# Designing a nanobody against LAMTOR5

The target is Ragulator complex protein LAMTOR5: MESVLEKHLDDTMKSPGVMGVLCTDSHGLNLGSRGTLTEKHAGVVSVLAAQATQLSPDPMDVPVVCLESDNGNILIMKHSDITVAMHKVSS

Starting nanobody, numbered sequentially along the chain: QVQLVESGGGLVQAGGSLRLSCTASGYTFGIYGIAWYRQAPGKERELVAAIFDDGSTYYADSVKGRFTISRDNTKNTVSLQMDSLKPEDTAVYYCNARSTDLRRVTRSDFWGQGTQVTVSS

Folding the sequences together gives this model.
Amino acid sequence: MESVLEKHLDDTMKSPGVMGVLCTDSHGLNLGSRGTLTEKHAGVVSVLAAQATQLSPDPMDVPVVCLESDNGNILIMKHSDITVAMHKVSS
Amino acid sequence: QVQLVESGGGLVQAGGSLRLSCTASGYTFGIYGIAWYRQAPGKERELVAAIFDDGSTYYADSVKGRFTISRDNTKNTVSLQMDSLKPEDTAVYYCNARSTDLRRVTRSDFWGQGTQVTVSS
Repeated sequence: MESVLEKHLDDTMKSPGVMGVLCTDSHGLNLGSRGTLTEKHAGVVSVLAAQATQLSPDPMDVPVVCLESDNGNILIMKHSDITVAMHKVSS
Repeated sequence: QVQLVESGGGLVQAGGSLRLSCTASGYTFGIYGIAWYRQAPGKERELVAAIFDDGSTYYADSVKGRFTISRDNTKNTVSLQMDSLKPEDTAVYYCNARSTDLRRVTRSDFWGQGTQVTVSS
């Protein structure tokens, strides 16, 4: 039996160039992960996304944090009480 | 793709009321909030009111108590009831919808073409 979150993680991993995916709650609790991103990344991912939302006073703003490195890019977005991180190959 | 159509603007005397409507069409999955912004000549666009997918609302201090935002999801329509209008409310009012795509970790926003509200003294 497969949960909606587990199916989402599996489907995301099928996208071209995706090496890892991680979902956390608003407290940094790992809700699920695949590939290169694991539970030990959950805390820092959650903090980065939460801090990024403070850059704008507009409650409609949802920033996407992009970390570029030699090992690809990590994209992080907080939506509602869920934070998603995705590790992709460099473009 | 989401398209937004505003209606209900016009000319009104100070103290009067107007009701703006914003109807969304197309693919609305992932929309987490719908808002009204306004822009007066020579000023920056400002957020007036918003309604989010959890039902919570936001109002700018300048309109609290006078404006009410509501949503009818069965008709894909968000309305802004504007009461006790003042000349300083004169602006073009824009509907804005914002969405996220958690699978791609992207966000998009969509704007209507705007509707003029003019409040005469």

All structures and binding outcomes here are predictions from modeled interfaces, not measurements.

## Trial 1

With histidine in place of Tyr58 and leucine in place of Thr100, the nanobody comes out ahead in the prediction. In CDR2, His58 keeps tyrosine's contact with target Pro59. In CDR3, Leu100 gives up a hydrogen bond to target His79 but still rests against it and Met77, and adds Val62. Binder Asp53 now hydrogen-bonds to His79 instead. Extra nonpolar packing plausibly helps, though neither substitution is tested alone. Both carry forward.

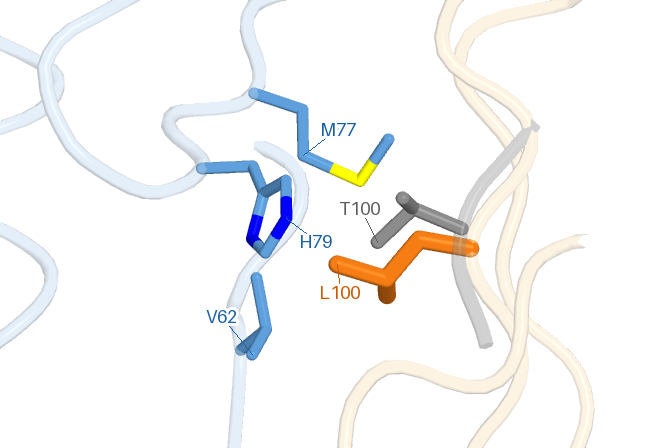
Leucine (orange) in place of Thr100 (gray), with target Val62, Met77 and His79 (blue). These views use one predicted model apiece and draw its polar contacts as dashes; some don't hold up in repeat predictions, and the text doesn't count them.

## Trial 2

Valine in place of Leu102 and isoleucine in place of Val105 are together predicted to diminish binding. Both CDR3 positions face the target's strands. The shorter Val102 loses Val84 there, while Ile105 trades Ile76 for Val64, Val84 and Ala85. Binder Asp53 also loses its hydrogen bond and Leu100 leaves target Met77, so the new packing may come at a cost elsewhere.

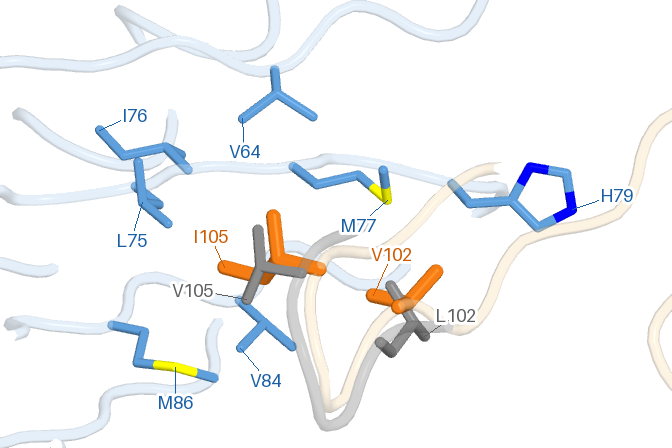
Isoleucine in place of Val105 and valine in place of Leu102, near target Val64, Met77 and Val84.

## Trial 3

Leucine in place of Arg98, with tyrosine in place of Leu100, comes out behind in the prediction. Arg98 in CDR3 hydrogen-bonds to the backbone of target Met60; leucine touches Met60 and Val62, but its side chain cannot make that bond. Tyr100 gains a hydrogen bond to target His79 and leaves Val62. Binder Tyr32 also loses target Pro59 and Met60, suggesting a looser hold on that loop.

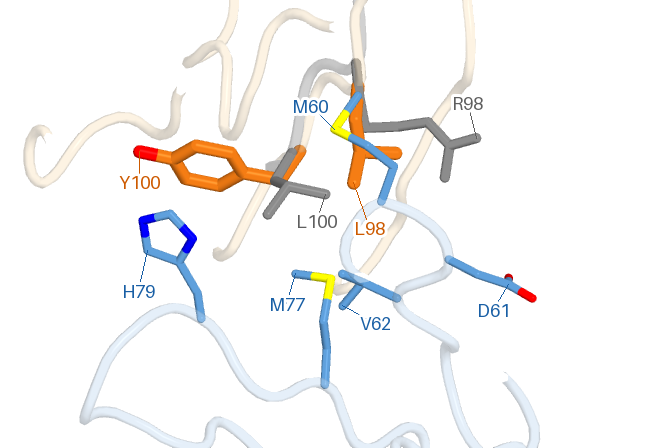
Tyrosine in place of Leu100 and leucine in place of Arg98, near target Met60, Val62 and His79.

## Trial 4

Phenylalanine in place of both Ala35 and His58 is predicted to diminish binding sharply. The original residues touch target Met60 and Pro59, respectively, but the variant cannot be placed reliably on the target. Since position 58 has already accommodated tyrosine, crowding at the small CDR1 alanine is the likelier cause.

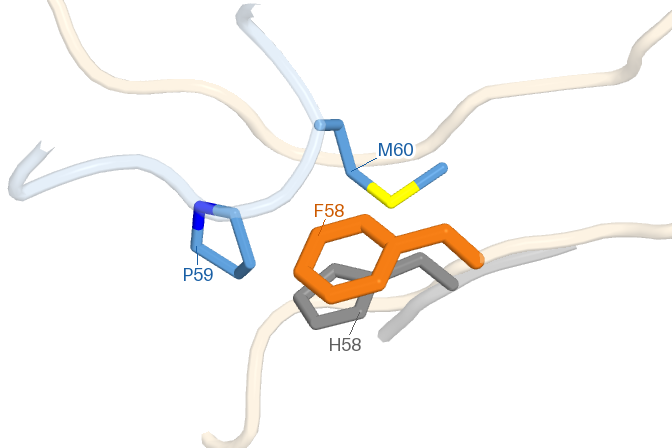
Phenylalanine in place of His58, with target Pro59 and Met60.

## Trial 5

With valine in place of Ile34 and isoleucine in place of Leu102, the design comes out behind in the prediction. Position 34 in CDR1 only grazes target Met60 either way. Ile102, branching closer to the backbone, keeps target Met77 and Val84 but exchanges His79 for Lys78. Binder Arg107 stops packing against target Val62. These small shifts offer no clear explanation.

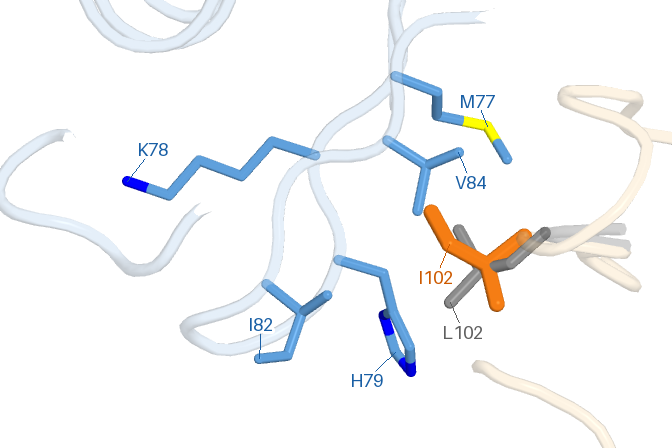
Isoleucine in place of Leu102, with target Met77, Lys78, His79 and Val84.

## Trial 6

Aspartate in place of Gly33 and asparagine in place of Arg107 put the design far behind in the prediction. Asn107 in CDR3 preserves the hydrogen bond to target Val62's backbone, but loses arginine's packing there and its salt bridge with Asp61, which binder Arg98 picks up. Asp33 presses against target Met60, while binder Tyr32 loses its contacts with that loop. Removing positive charge and adding negative charge probably suits this acidic loop poorly.

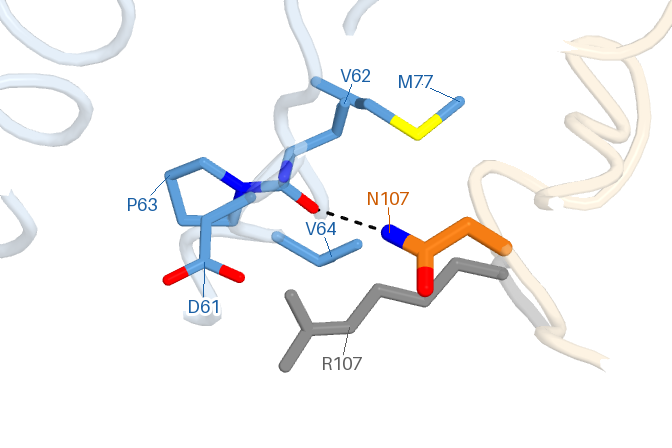
Asparagine in place of Arg107, with target Asp61, Val62 and Val64.

## Trial 7

Methionine in place of Phe52, together with histidine in place of Asp53, is predicted to diminish binding greatly. In the best design so far, Phe52 covers target Pro59 and Met60, and Asp53 hydrogen-bonds to target His79. The variant has no dependable docking geometry. Losing a flat ring against proline could matter, but the two CDR2 substitutions cannot be separated.

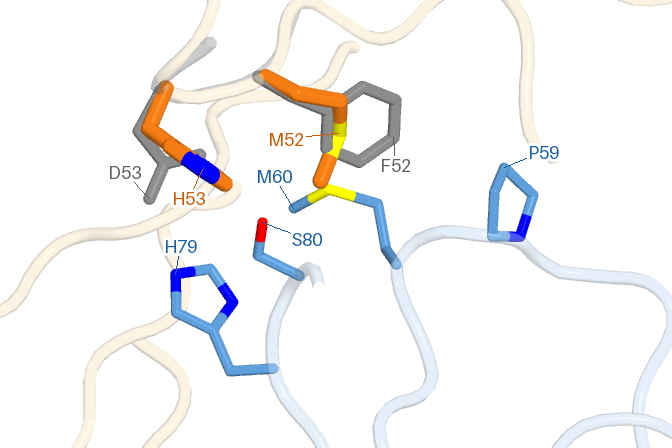
Methionine in place of Phe52 and histidine in place of Asp53, laid onto the earlier design's pose near target Pro59, Met60 and His79.

## Trial 8

Glycine in place of Arg104 and isoleucine in place of Val105 come out far behind in the prediction. Position 104 only brushes target Met86 before and after, and Ile105 packs as in trial 2. Binder Tyr32 loses target Pro59 and Met60. Glycine may make CDR3 too flexible, a cost that direct contacts would not reveal.

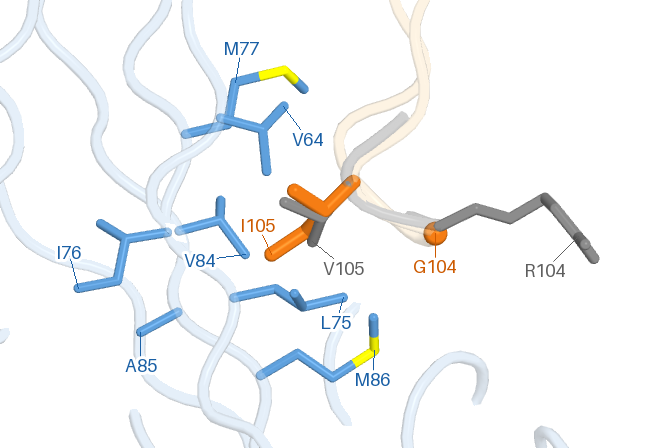
Isoleucine in place of Val105 and glycine in place of Arg104, near target Leu75, Met77 and Met86.

## Trial 9

Valine in place of Leu102 and tryptophan in place of Arg103 are predicted to boost binding. Arg103 in CDR3 touches target His8 and forms a salt bridge with Asp11. Tryptophan gives up that bridge but reaches the target's helical Leu5, His8 and Leu9, plus Cys23, Ile82 and Val84 on the strands. Val102 keeps target Met77 and Val84 while losing His79.

Burying a broad ring between helix and sheet is the most plausible gain, although tryptophan is not tested alone. Both substitutions join the best design so far.

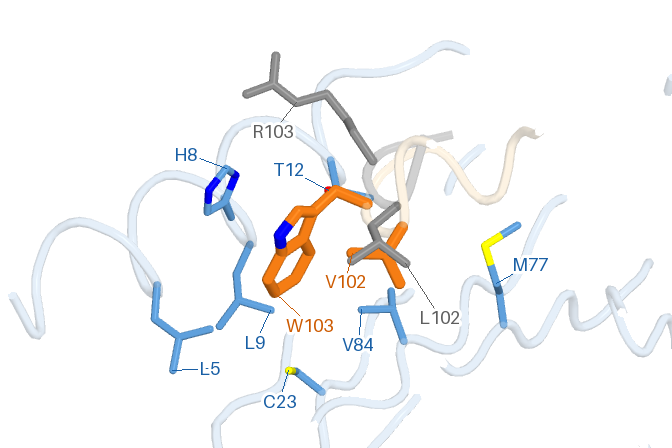
Tryptophan in place of Arg103 and valine in place of Leu102, near target Leu5, His8, Leu9, Cys23 and Val84.

## Trial 10

With glutamine in place of Gly33 and tyrosine in place of Arg98, predicted binding diminishes steeply. Arg98 at this stage forms salt bridges with target Asp58 and Asp61. Tyrosine touches target Met60 and Val62 but cannot replace that charge pairing. Gln33 adds little, and neighboring Tyr32 loses target Met60, Val62 and His79. Either disruption could contribute.

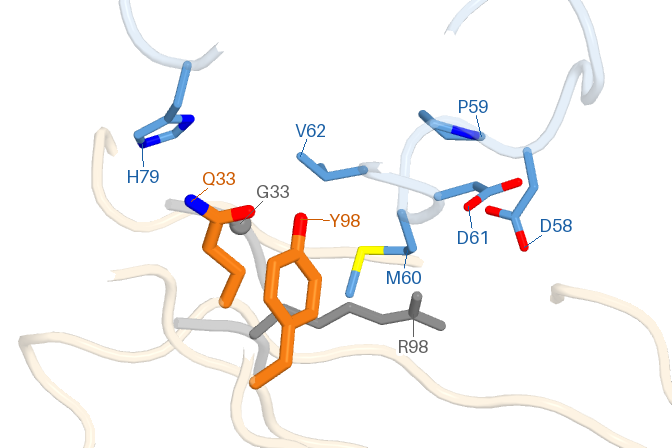
Tyrosine in place of Arg98 and glutamine in place of Gly33, near target Asp58, Met60 and Asp61.

## Trial 11

Phenylalanine in place of Tyr32 and valine in place of Asn96 leave predicted binding about level. Without the hydroxyl, Phe32 loses the hydrogen bond to target Met60's backbone, yet its ring lies against Met60, Val62 and His79. Position 96 hardly meets the target in either form. The ring at 32 seems more important than its hydroxyl. Neither substitution is kept.

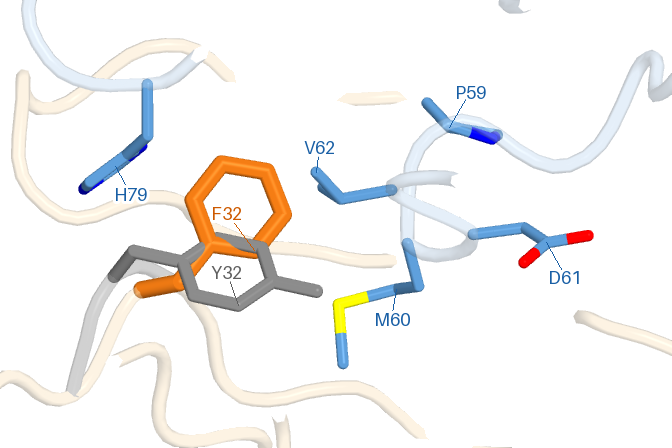
Phenylalanine in place of Tyr32, with target Met60, Val62 and His79.

## Trial 12

Phenylalanine in place of Leu100, paired with aspartate in place of Arg107, comes out far behind in the prediction. Phe100 keeps leucine's partners. Asp107, however, loses the hydrogen bond to target Val62 and the packing against Val64 and Met77. That makes it the stronger suspect: it is short, and its charge may repel target Asp61.

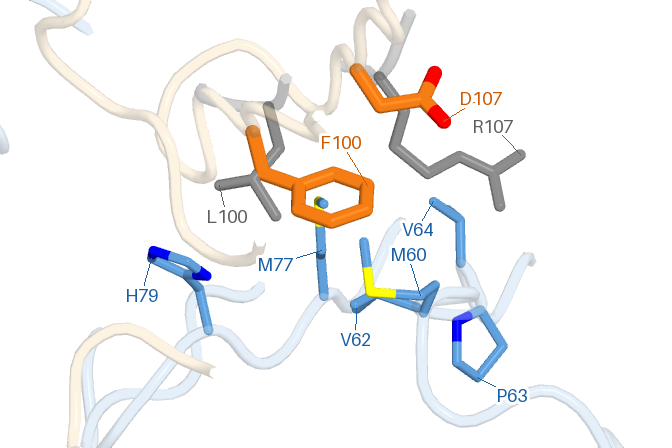
Phenylalanine in place of Leu100 and aspartate in place of Arg107, near target Val62, Val64 and Met77.

## Trial 13

Serine in place of Gly33 and arginine in place of Ala35 are predicted to diminish binding. Ser33 finds no lasting partner, and Arg35 exchanges alanine's packing against target Met60 for a glancing contact with Asp58. Binder Tyr37, Leu47 and Ala50 lose target Asp58, Pro59 and Met60, respectively. As in trial 4, bulk at 35 may keep the target loop from seating.

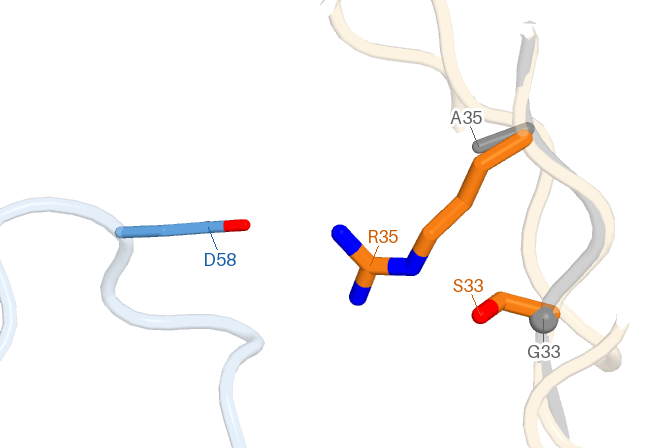
Arginine in place of Ala35 and serine in place of Gly33, with target Asp58 and the old binder laid onto the new pose.

## Trial 14

With tyrosine in place of Phe52 and arginine in place of Trp103, the design falls far behind in the prediction. No trustworthy bound arrangement emerges. The substitutions alter both the ring against target Pro59 and Met60 and the ring between helix and sheet. Losing tryptophan's packing probably hurts, but earlier designs dock with Arg103, so that alone is an incomplete explanation.

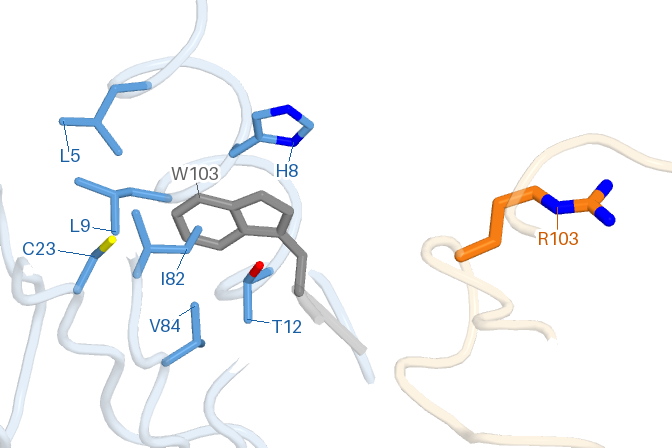
Arginine in place of Trp103, laid onto the earlier design's pose near target Leu5, His8, Leu9 and Val84.

## Trial 15

Phenylalanine in place of both Tyr32 and Trp103 comes out roughly even in the prediction. Phe32 behaves as in trial 11. Phe103 retains tryptophan's partners except target Cys23, and its backbone hydrogen-bonds to target Thr12. A smaller aromatic ring apparently serves this hydrophobic site too. The best design so far stays unchanged.

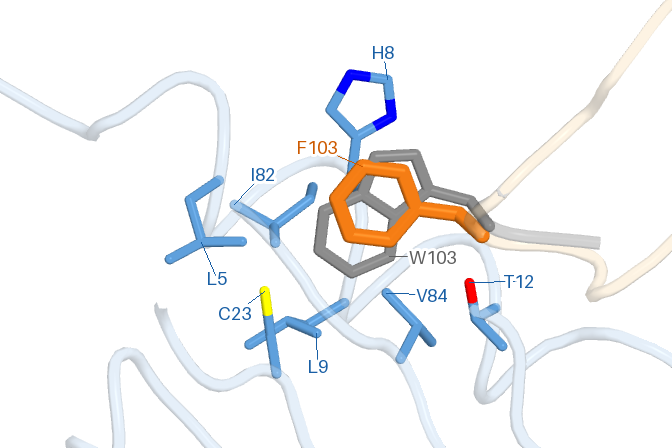
Phenylalanine in place of Trp103, with target Leu5, Leu9, Thr12 and Cys23.

## Trial 16

Tyrosine in place of Phe52 and glutamine in place of Arg107 are predicted to diminish binding. Tyr52 still touches target Met60 but swaps packing against Pro59 for a hydrogen bond to its backbone. Gln107 keeps the bond to target Val62 and contact with Met77, but loses Val64 and carries no charge. Hydrogen bonding seems insufficient to offset those losses.

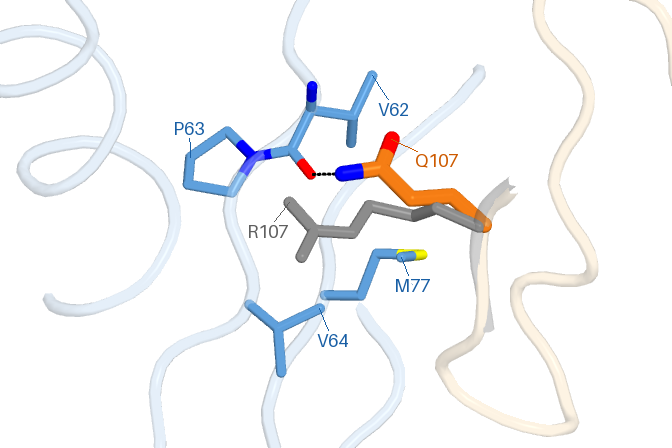
Glutamine in place of Arg107, with target Val62, Val64 and Met77.

## Trial 17

Threonine in place of Ile34 and isoleucine in place of Val105 come out ahead in the prediction. Position 34 still only skims target Met60, and Ile105 meets the same target residues as valine: Val64, Leu75, Met77 and Met86. The contacts therefore do not explain the gain. Ile105 also appears in trials 2 and 8, so any benefit from its extra carbon may depend on the surrounding sequence, or Thr34 may act indirectly. Both are kept.

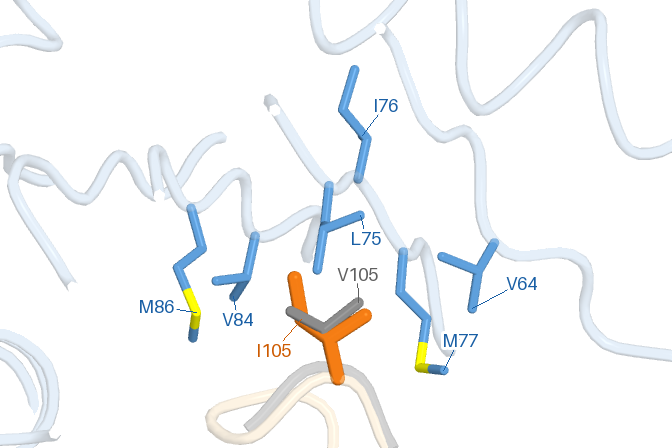
Isoleucine in place of Val105, with target Val64, Leu75, Met77 and Met86.

## What the predictions favor

The overall best is the trial 17 design, which comes out far ahead of the start in the prediction and carries Thr34, His58, Leu100, Val102, Trp103 and Ile105.

Final sequence: QVQLVESGGGLVQAGGSLRLSCTASGYTFGIYGTAWYRQAPGKERELVAAIFDDGSTHYADSVKGRFTISRDNTKNTVSLQMDSLKPEDTAVYYCNARSLDVWRITRSDFWGQGTQVTVSS

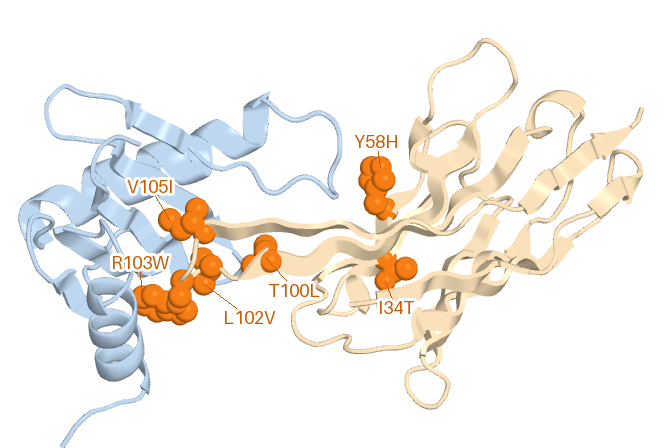
The final complex, with the target pale blue, the binder pale orange and side chains that differ from the start as orange spheres.

The predictions favor a hydrophobic CDR3 face against the target's helix and sheet. That means an aromatic ring at binder position 103, either tryptophan or phenylalanine, and aliphatic side chains at 100, 102 and 105 around target Met77.

Against the target loop from Asp58 to Val64, they favor arginine at binder positions 98 and 107, which suits its acidic residues and exposed backbone. Phe52 and an aromatic ring at 32 supply packing, small Ala35 and Ala50 leave room for target Met60, and framework Tyr37 and Leu47 meet target Asp58 and Pro59.

Designs are predicted to fare worse with bulk at binder position 35, aromatic rings at 100, glycine at 104, or replacements for Gly33, Phe52, Arg98 or Arg107, especially when these add negative charge near the acidic loop. Because the substitutions come in pairs, each single-position preference remains an inference.